# Shaping a minibinder against Cas2

Our target was the CRISPR-associated endoribonuclease Cas2 from Gammaproteobacteria.

Target sequence: MSNHFIKYLVCYDICDVSRLRRVHRLIRDWGIPIQFSIFELELSACQLDHLMAELKGIINLDEDKVMFYRLSPQQERICLGCAVQTEDLLFV

Starting minibinder: NSLLEKRKFELSMRAMDIALDIIGEEGEEIKKNNPEAYKLLVKMVMNHDEFVEDAKKLVEAFKKNGDDTKLVKDFMEVAKELIALQ

A model of the two together, with the target as the first chain:
Amino acid sequence: MSNHFIKYLVCYDICDVSRLRRVHRLIRDWGIPIQFSIFELELSACQLDHLMAELKGIINLDEDKVMFYRLSPQQERICLGCAVQTEDLLFV
Amino acid sequence: NSLLEKRKFELSMRAMDIALDIIGEEGEEIKKNNPEAYKLLVKMVMNHDEFVEDAKKLVEAFKKNGDDTKLVKDFMEVAKELIALQ
Repeated sequence: MSNHFIKYLVCYDICDVSRLRRVHRLIRDWGIPIQFSIFELELSACQLDHLMAELKGIINLDEDKVMFYRLSPQQERICLGCAVQTEDLLFV
Repeated sequence: NSLLEKRKFELSMRAMDIALDIIGEEGEEIKKNNPEAYKLLVKMVMNHDEFVEDAKKLVEAFKKNGDDTKLVKDFMEVAKELIALQ
């Protein structure tokens, strides 16, 4: 049985420090930090659904922002300045 | 140097993790007893524009007040290394 995983870039901007802590702790277990509030995740459909449900339970929909951007497996990344290495993306 | 910048980023993320834990676990006590440190903690985790400078000020605020919980000591160790790499 094969698992199908899709790569996402997740960016968040949380307006309350208590919610920020909860979002940060949740997201850091799922992915690799790219910048302070930006993570790269690789998720199955089931994992994405679970993560979305957890986030909806934490964030304030009126003032917080969480964005998921689907990346292709061959997505190139161009980095200026200091770059955080993922094994496959930072040296294009 | 790519390795130096990776170490700085790793330390920054560790400092961020610890700062958030301090706020969550000790925040009420720090807000009461060291309001300068509390303000810097919140600023540092909510606004990253001056992260290292805020960390430096936070270390000094903790030292001035004599704060020495395990989380504060852990933060100060990570922050001091980050500051030294600048």

Every structure and outcome here came from computational prediction, not from an experiment.

## The middle of helix 1

We began with Leu3Glu/Met16Tyr/Ile23Ala, which was predicted to be beneficial and became the template, the design on which further replacements were made. The binder's Met16 had rested on target Phe36, and tyrosine kept that contact while also reaching target His24. Ala23 largely withdrew from target Val17, and binder position 3 had no lasting contact before or after. The broader reach of the aromatic ring offered a plausible explanation, but the replacements were not tested separately.

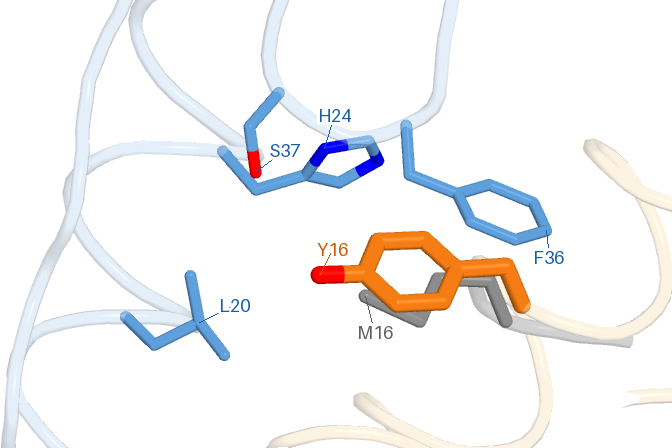
Met16Tyr beside target His24 and Phe36, with the old side chain in gray, the new one in orange and target residues in blue. The close-ups each come from a single predicted structure, whose polar contacts are dashed; the text goes by what most predictions agree on, which may be fewer bonds.

The second trial, Lys6Val/Asp17Glu/Leu20Ala, ranked far lower, so the template stayed. The binder's Leu20 had lain across target Leu20, Arg21 and His24, whereas alanine reached only the arginine. Meanwhile, Val6 picked up target Gln85, and Glu17 preserved the aspartate's polar interactions. Losing the leucine's nonpolar bulk looked like the main cost.

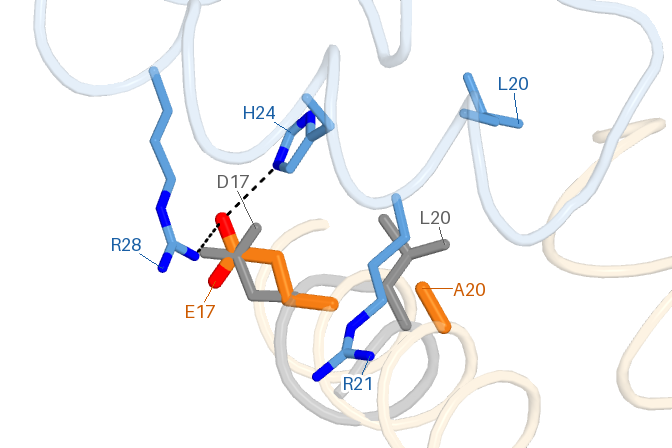
Asp17Glu/Leu20Ala with target Leu20, Arg21, His24 and Arg28.

## Around target Phe36

Next came Met13Gln/Phe51Ile, which was expected to reduce affinity sharply and was dropped. The partners had not changed: binder position 13 still met target Pro33 and Phe36, and position 51 still met that same phenylalanine. Contacts alone therefore did not explain the result. Perhaps a polar amide and a smaller, branched side chain covered this hydrophobic patch less well.

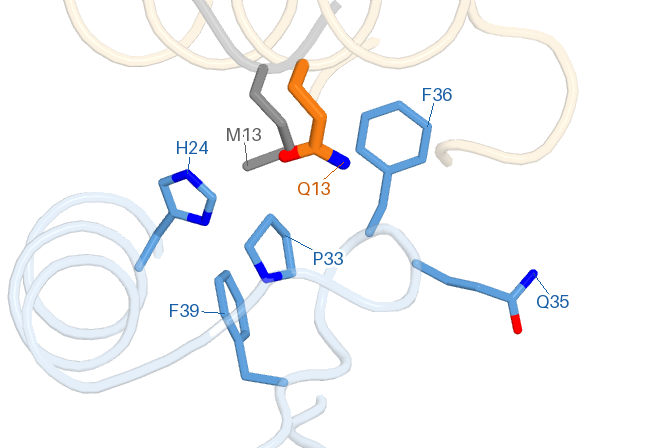
Met13Gln among target Pro33, Gln35 and Phe36.

Val45Ile/His48Val was predicted to be neutral and was not carried forward. On the binder's second helix, isoleucine touched target Val17 just as valine had. In the following loop, Val48 took over the histidine's contact with target Phe36. Both sites seemed to allow some latitude.

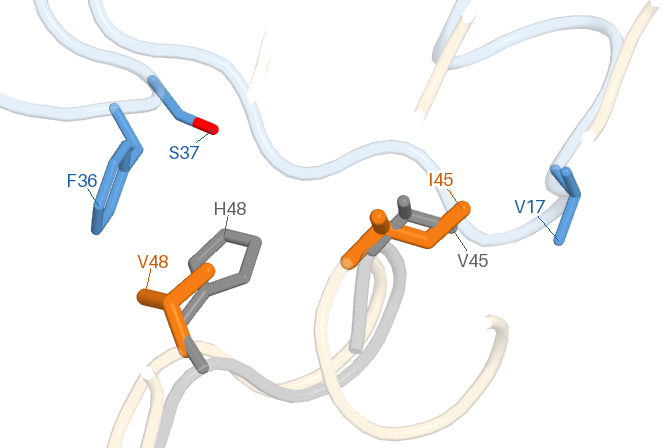
Val45Ile/His48Val with target Val17, Phe36 and Ser37.

## Charged positions on helix 1

In the fifth trial, Asp17Glu alone ranked higher and entered the template. Like aspartate, glutamate formed a hydrogen bond to target His24 and a salt bridge with target Arg28. With its extra methylene it also lay against the histidine, which probably added packing while preserving the charge pair. Remember that this replacement had been part of the second trial: a failing combination had concealed a useful change.

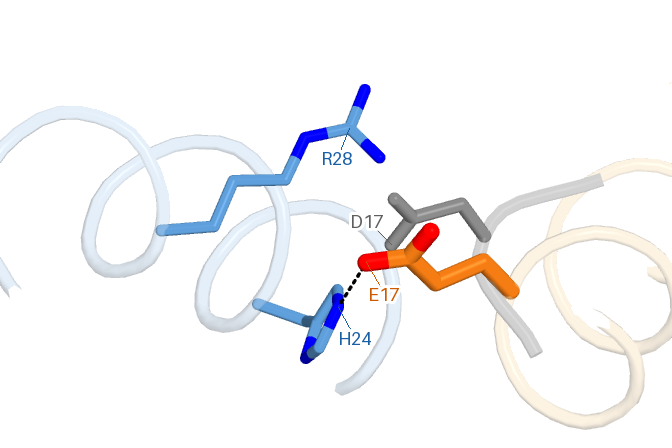
Asp17Glu facing target His24 and Arg28.

The charge reversal Glu10Lys was predicted to be neutral, and the template kept its glutamate. Neither side chain engaged the target consistently, which may be why either charge was acceptable. A salt bridge appeared elsewhere, between binder Lys6 and target Asp88, without any evident benefit.

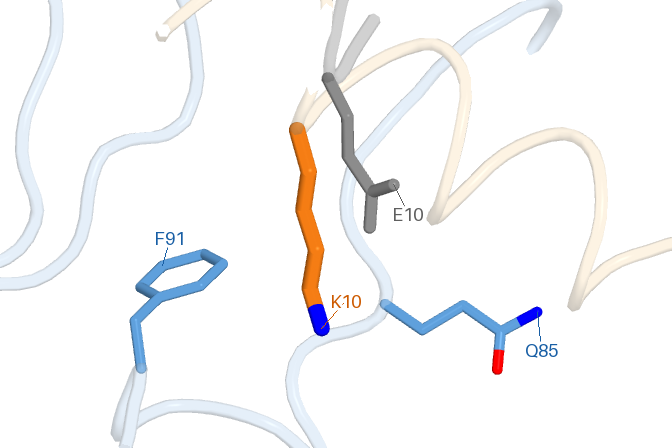
Glu10Lys shown with target Gln85 and Phe91.

## The target strand at Pro33 and the loop beyond it

Phe9Leu was expected to reduce affinity and was set aside. The binder's phenylalanine had stretched along target Pro33, Ile34 and Gln35, while leucine left that strand and touched target Val84. Because this replacement came alone, it gave us direct evidence about position 9. Hydrophobicity was apparently not enough, and the broad, flat ring seemed to matter.

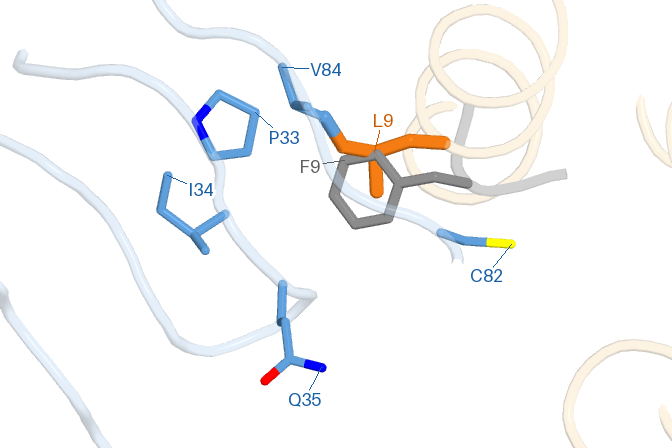
Phe9Leu near target Pro33, Ile34, Gln35 and Val84.

With Met13Pro/Glu17Gln, the design ranked far below the template and was discarded. Pro13 lost target Pro33 and only grazed Phe36, while Gln17 gave up the hydrogen bond to target His24 and the salt bridge with Arg28. The whole binder shifted, separating its Phe9 from target Ile34 and its Asp21 from target Arg25. Proline lacks the backbone hydrogen that holds a helix together, so distortion may have compounded the loss of charge.

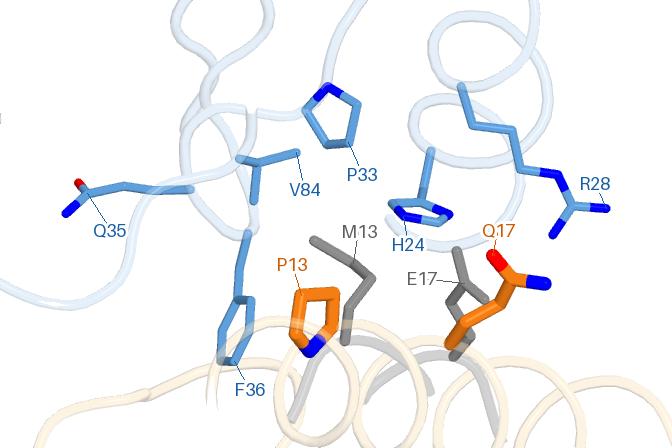
Met13Pro/Glu17Gln with target His24, Arg28, Pro33 and Phe36.

The ninth trial, His48Pro/Asp67Ile, was expected to enhance affinity, and both replacements joined the template. Pro48 sat against target Phe36 as histidine had, and binder position 67 had no stable target contact in either form. Nearby, binder Met46 gained target Leu20, while binder Val45 lost target Val17. These exchanges did not clearly account for the gain. Proline might have steadied the binder's loop, but its contribution could not be separated from that of Ile67.

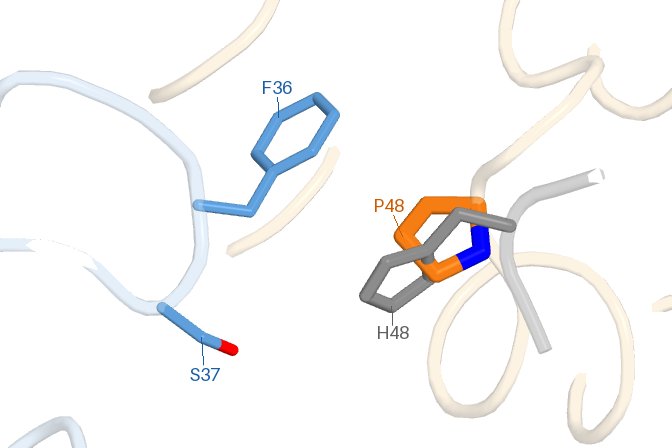
His48Pro next to target Phe36 and Ser37.

Phe9Ile/Met46Asn/Pro48Phe was predicted to be strongly deleterious, leaving the template unchanged. Ile9 lost the target strand and lay against Cys82, Ala83 and Val84 of the target, much as leucine had left the strand earlier. The binder's Met46 had spanned target Cys15, Asp16, Val17 and Leu20, but the shorter, polar asparagine only skimmed that region. Phe48 still met target Phe36. Lost packing at positions 9 and 46 was a likely cause, though removing the proline could also have counted.

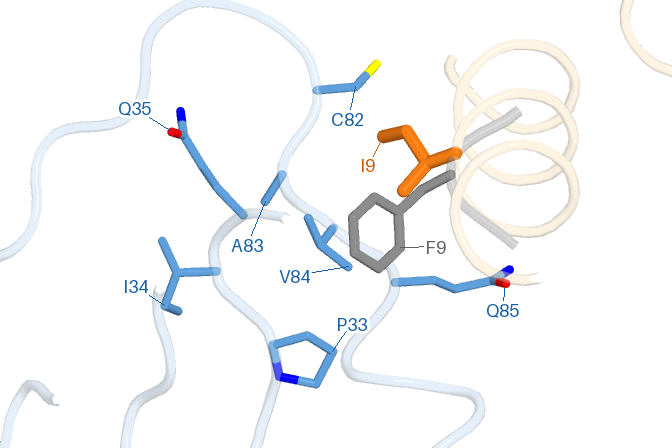
Phe9Ile with target Pro33 to Gln35 and Cys82 to Gln85.

## The target helix around His24

Glu17Lys ranked lower and was not retained. Lysine was long enough to lie against target His24 and Arg28, but the hydrogen bond and salt bridge were gone, and its positive charge now stood close to the arginine's. Compare this with the fifth trial: length appeared useful at binder position 17 when it came with a complementary charge.

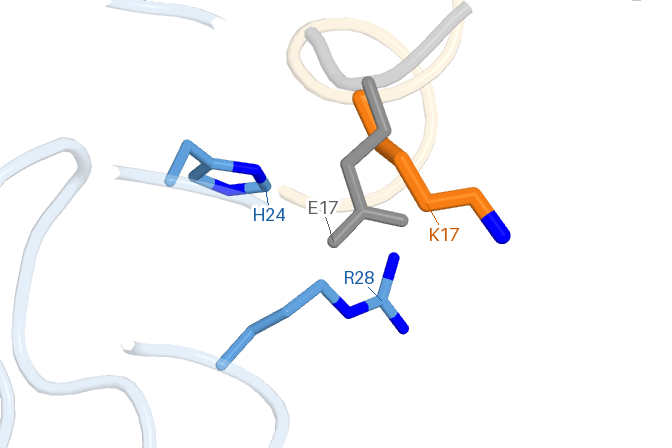
Glu17Lys opposite target His24 and Arg28.

For Leu20Val/Phe51Val, the prediction was a large loss of affinity, and the template stood. Val20 still touched target Leu20 and Arg21 but no longer reached His24, while Val51 remained on target Phe36. Binder Glu17 also lost its hydrogen bond and salt bridge, although binder Asp21 picked up target Arg28. Shrinking these hydrophobic residues may thus have unsettled polar contacts as well.

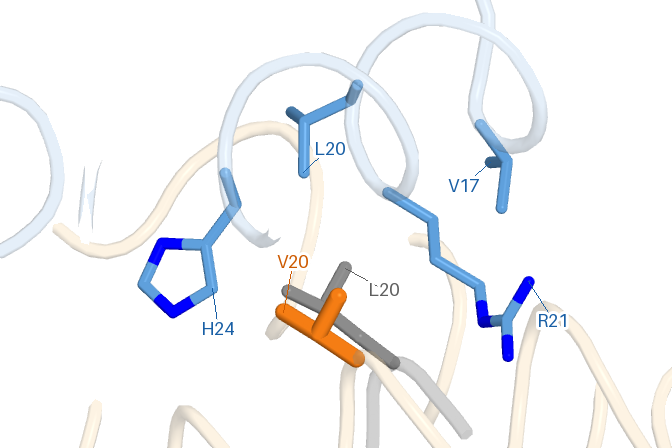
Leu20Val against target Val17, Leu20, Arg21 and His24.

The thirteenth trial, Tyr16Leu/Ala23Gln, ranked far lower and went no further. Leu16 held on to target Phe36 but lost His24, returning to the pattern of the original methionine. Gln23 restored packing against target Val17, and binder Leu20 gained a backbone hydrogen bond to target Arg21. Those additions did not rescue the design, which suggested that the tyrosine, the small residue at position 23, or both had been valuable.

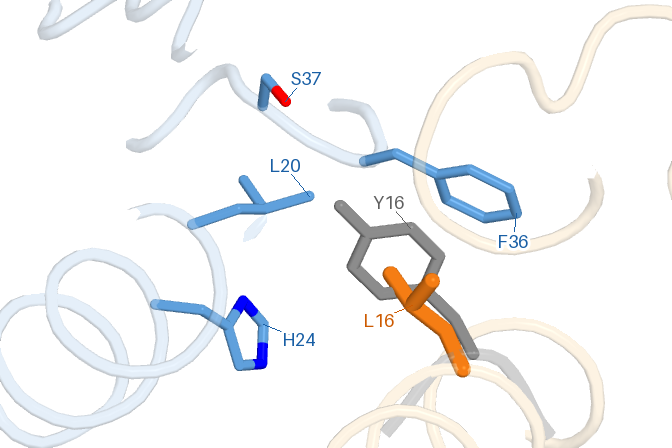
Tyr16Leu with target Leu20, His24, Phe36 and Ser37.

## Across the hydrophobic face and its rim

Phe9Tyr/Met46Leu/Phe51Trp was expected to reduce affinity greatly and was rejected. Tyr9 made hydrogen bonds to the backbone of target Pro33 and Ile34, but lost the packing against Pro33 and Gln35. Leu46 retained target Asp16 and Val17 while releasing Cys15 and Leu20, and the bulkier Trp51 stayed on target Phe36. Each replacement looked conservative, yet together they apparently cost more in fit than the new hydrogen bonds could repay.

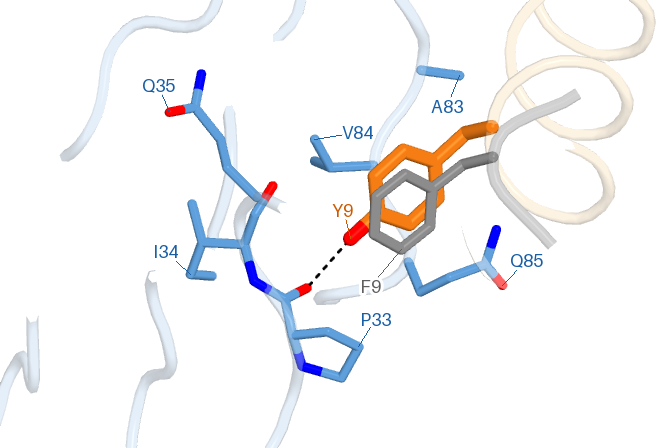
Phe9Tyr alongside target Pro33, Ile34, Gln35, Ala83 and Val84.

Then came Phe9Tyr/Tyr16Ser/Leu20Thr, which was predicted to be severely deleterious and was not adopted. This binder could not be placed reliably on the target, so we had no new contacts to interpret. In the template, binder Tyr16 and Leu20 had both leaned on target His24. Making both small and polar plausibly removed too much of the central packing surface.

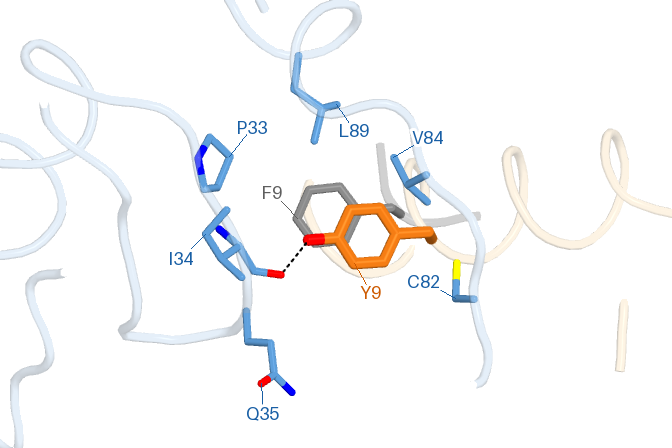
Phe9Tyr with target Pro33, Ile34, Gln35, Cys82 and Val84.

Ser12Ala ranked about level with the template, which kept its serine. Either residue rested against target Phe36, so the hydroxyl seemed dispensable. Binder Val42 and Val45 gained contact with target Val17, and Val45 with target Leu20 too, a reminder that added contacts need not improve a prediction.

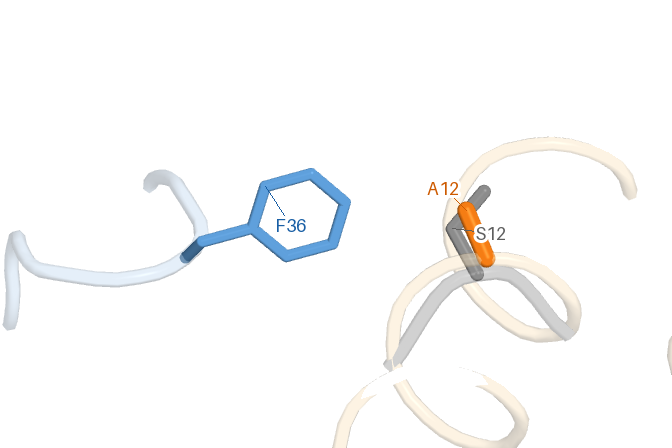
Ser12Ala beside target Phe36.

Tyr16Met/Glu25Arg was predicted to be deleterious, and neither replacement was kept. Methionine at binder position 16 again touched target Phe36 without reaching His24, and binder Glu17 lost its hydrogen bond to that histidine. At binder position 25, a salt bridge with target Arg21 gave way to neighboring positive charges. Reduced packing and repulsion were both reasonable explanations, and this trial could not distinguish them.

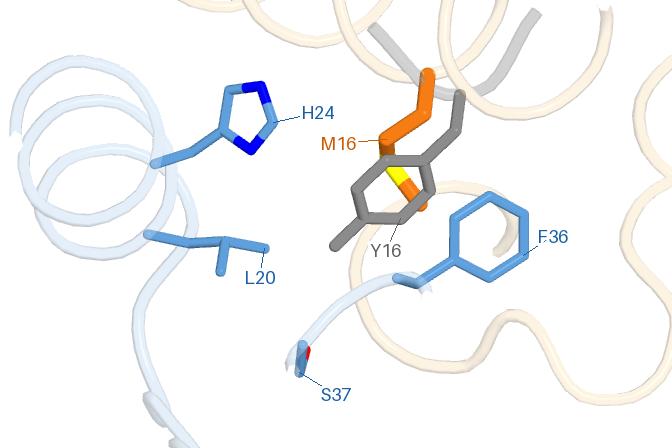
Tyr16Met near target Leu20, His24, Phe36 and Ser37.

Phe9Gln/Leu20Val ranked far lower and did not displace the template. Gln9 kept target Val84 and formed a hydrogen bond to the backbone of target Gln85, but abandoned the strand from Pro33 to Gln35. Val20 touched only target Arg21, and binder Glu17 again lost its hydrogen bond to target His24. A new polar contact seemed a poor trade for so much hydrophobic coverage.

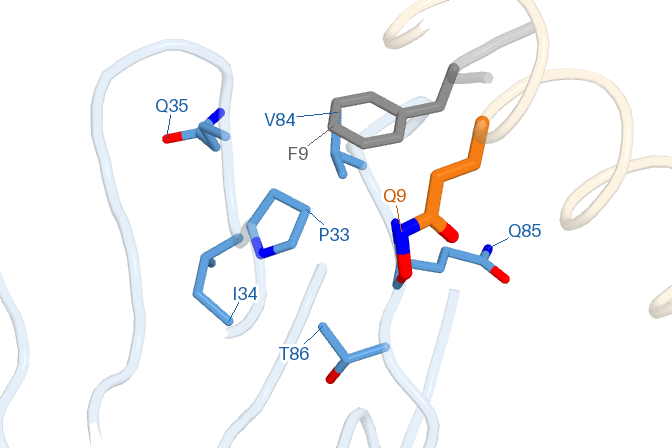
Phe9Gln among target Pro33, Ile34, Gln35, Val84 and Gln85.

## The interface as a whole

The best design was the template established in the ninth trial, carrying Leu3Glu/Met16Tyr/Asp17Glu/Ile23Ala/His48Pro/Asp67Ile. It ranked far higher than the starting minibinder, and its interface was predicted with confidence.

Final sequence: NSELEKRKFELSMRAYEIALDIAGEEGEEIKKNNPEAYKLLVKMVMNPDEFVEDAKKLVEAFKKNGIDTKLVKDFMEVAKELIALQ

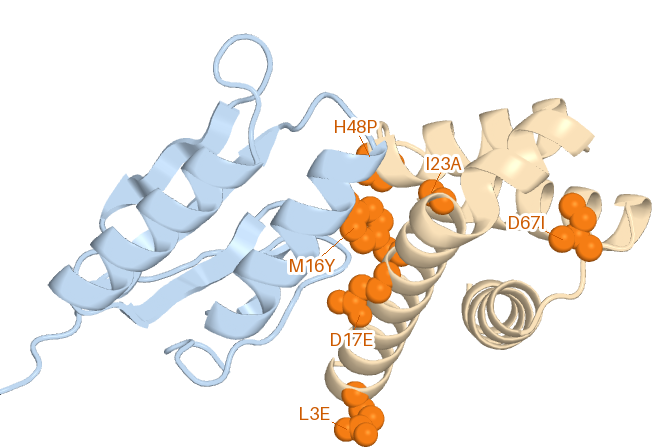
The final complex, with the target in pale blue, the binder in pale orange and side chains that differ from the start as orange spheres.

So what did this target want from a binder? The predictions favored substantial hydrophobic and aromatic side chains along binder helix 1: Phe9 on the target strand from Pro33 to Gln35, Tyr16 bridging target His24 and Phe36, and Leu20 against the target helix. They also favored designs that kept binder Met13 and Phe51 around target Phe36, and binder Met46 beside target Cys15 to Val17. Of these, only Phe9 was tested alone. Binder position 12 accepted serine or alanine, and loop position 48 accommodated proline.

Facing the target's arginines, the predictions favored acids. The clearest case was binder Glu17, preferred over both aspartate and lysine beside target His24 and Arg28. Binder Asp21 paired with target Arg21 and Arg25, and binder Glu25 also met Arg21.

The predictions argued against positive charge at binder position 17 and possibly 25, proline within helix 1, and smaller or more polar substitutes at the main packing sites. Above all, they favored keeping that packing intact, even when a replacement offered a new hydrogen bond in exchange.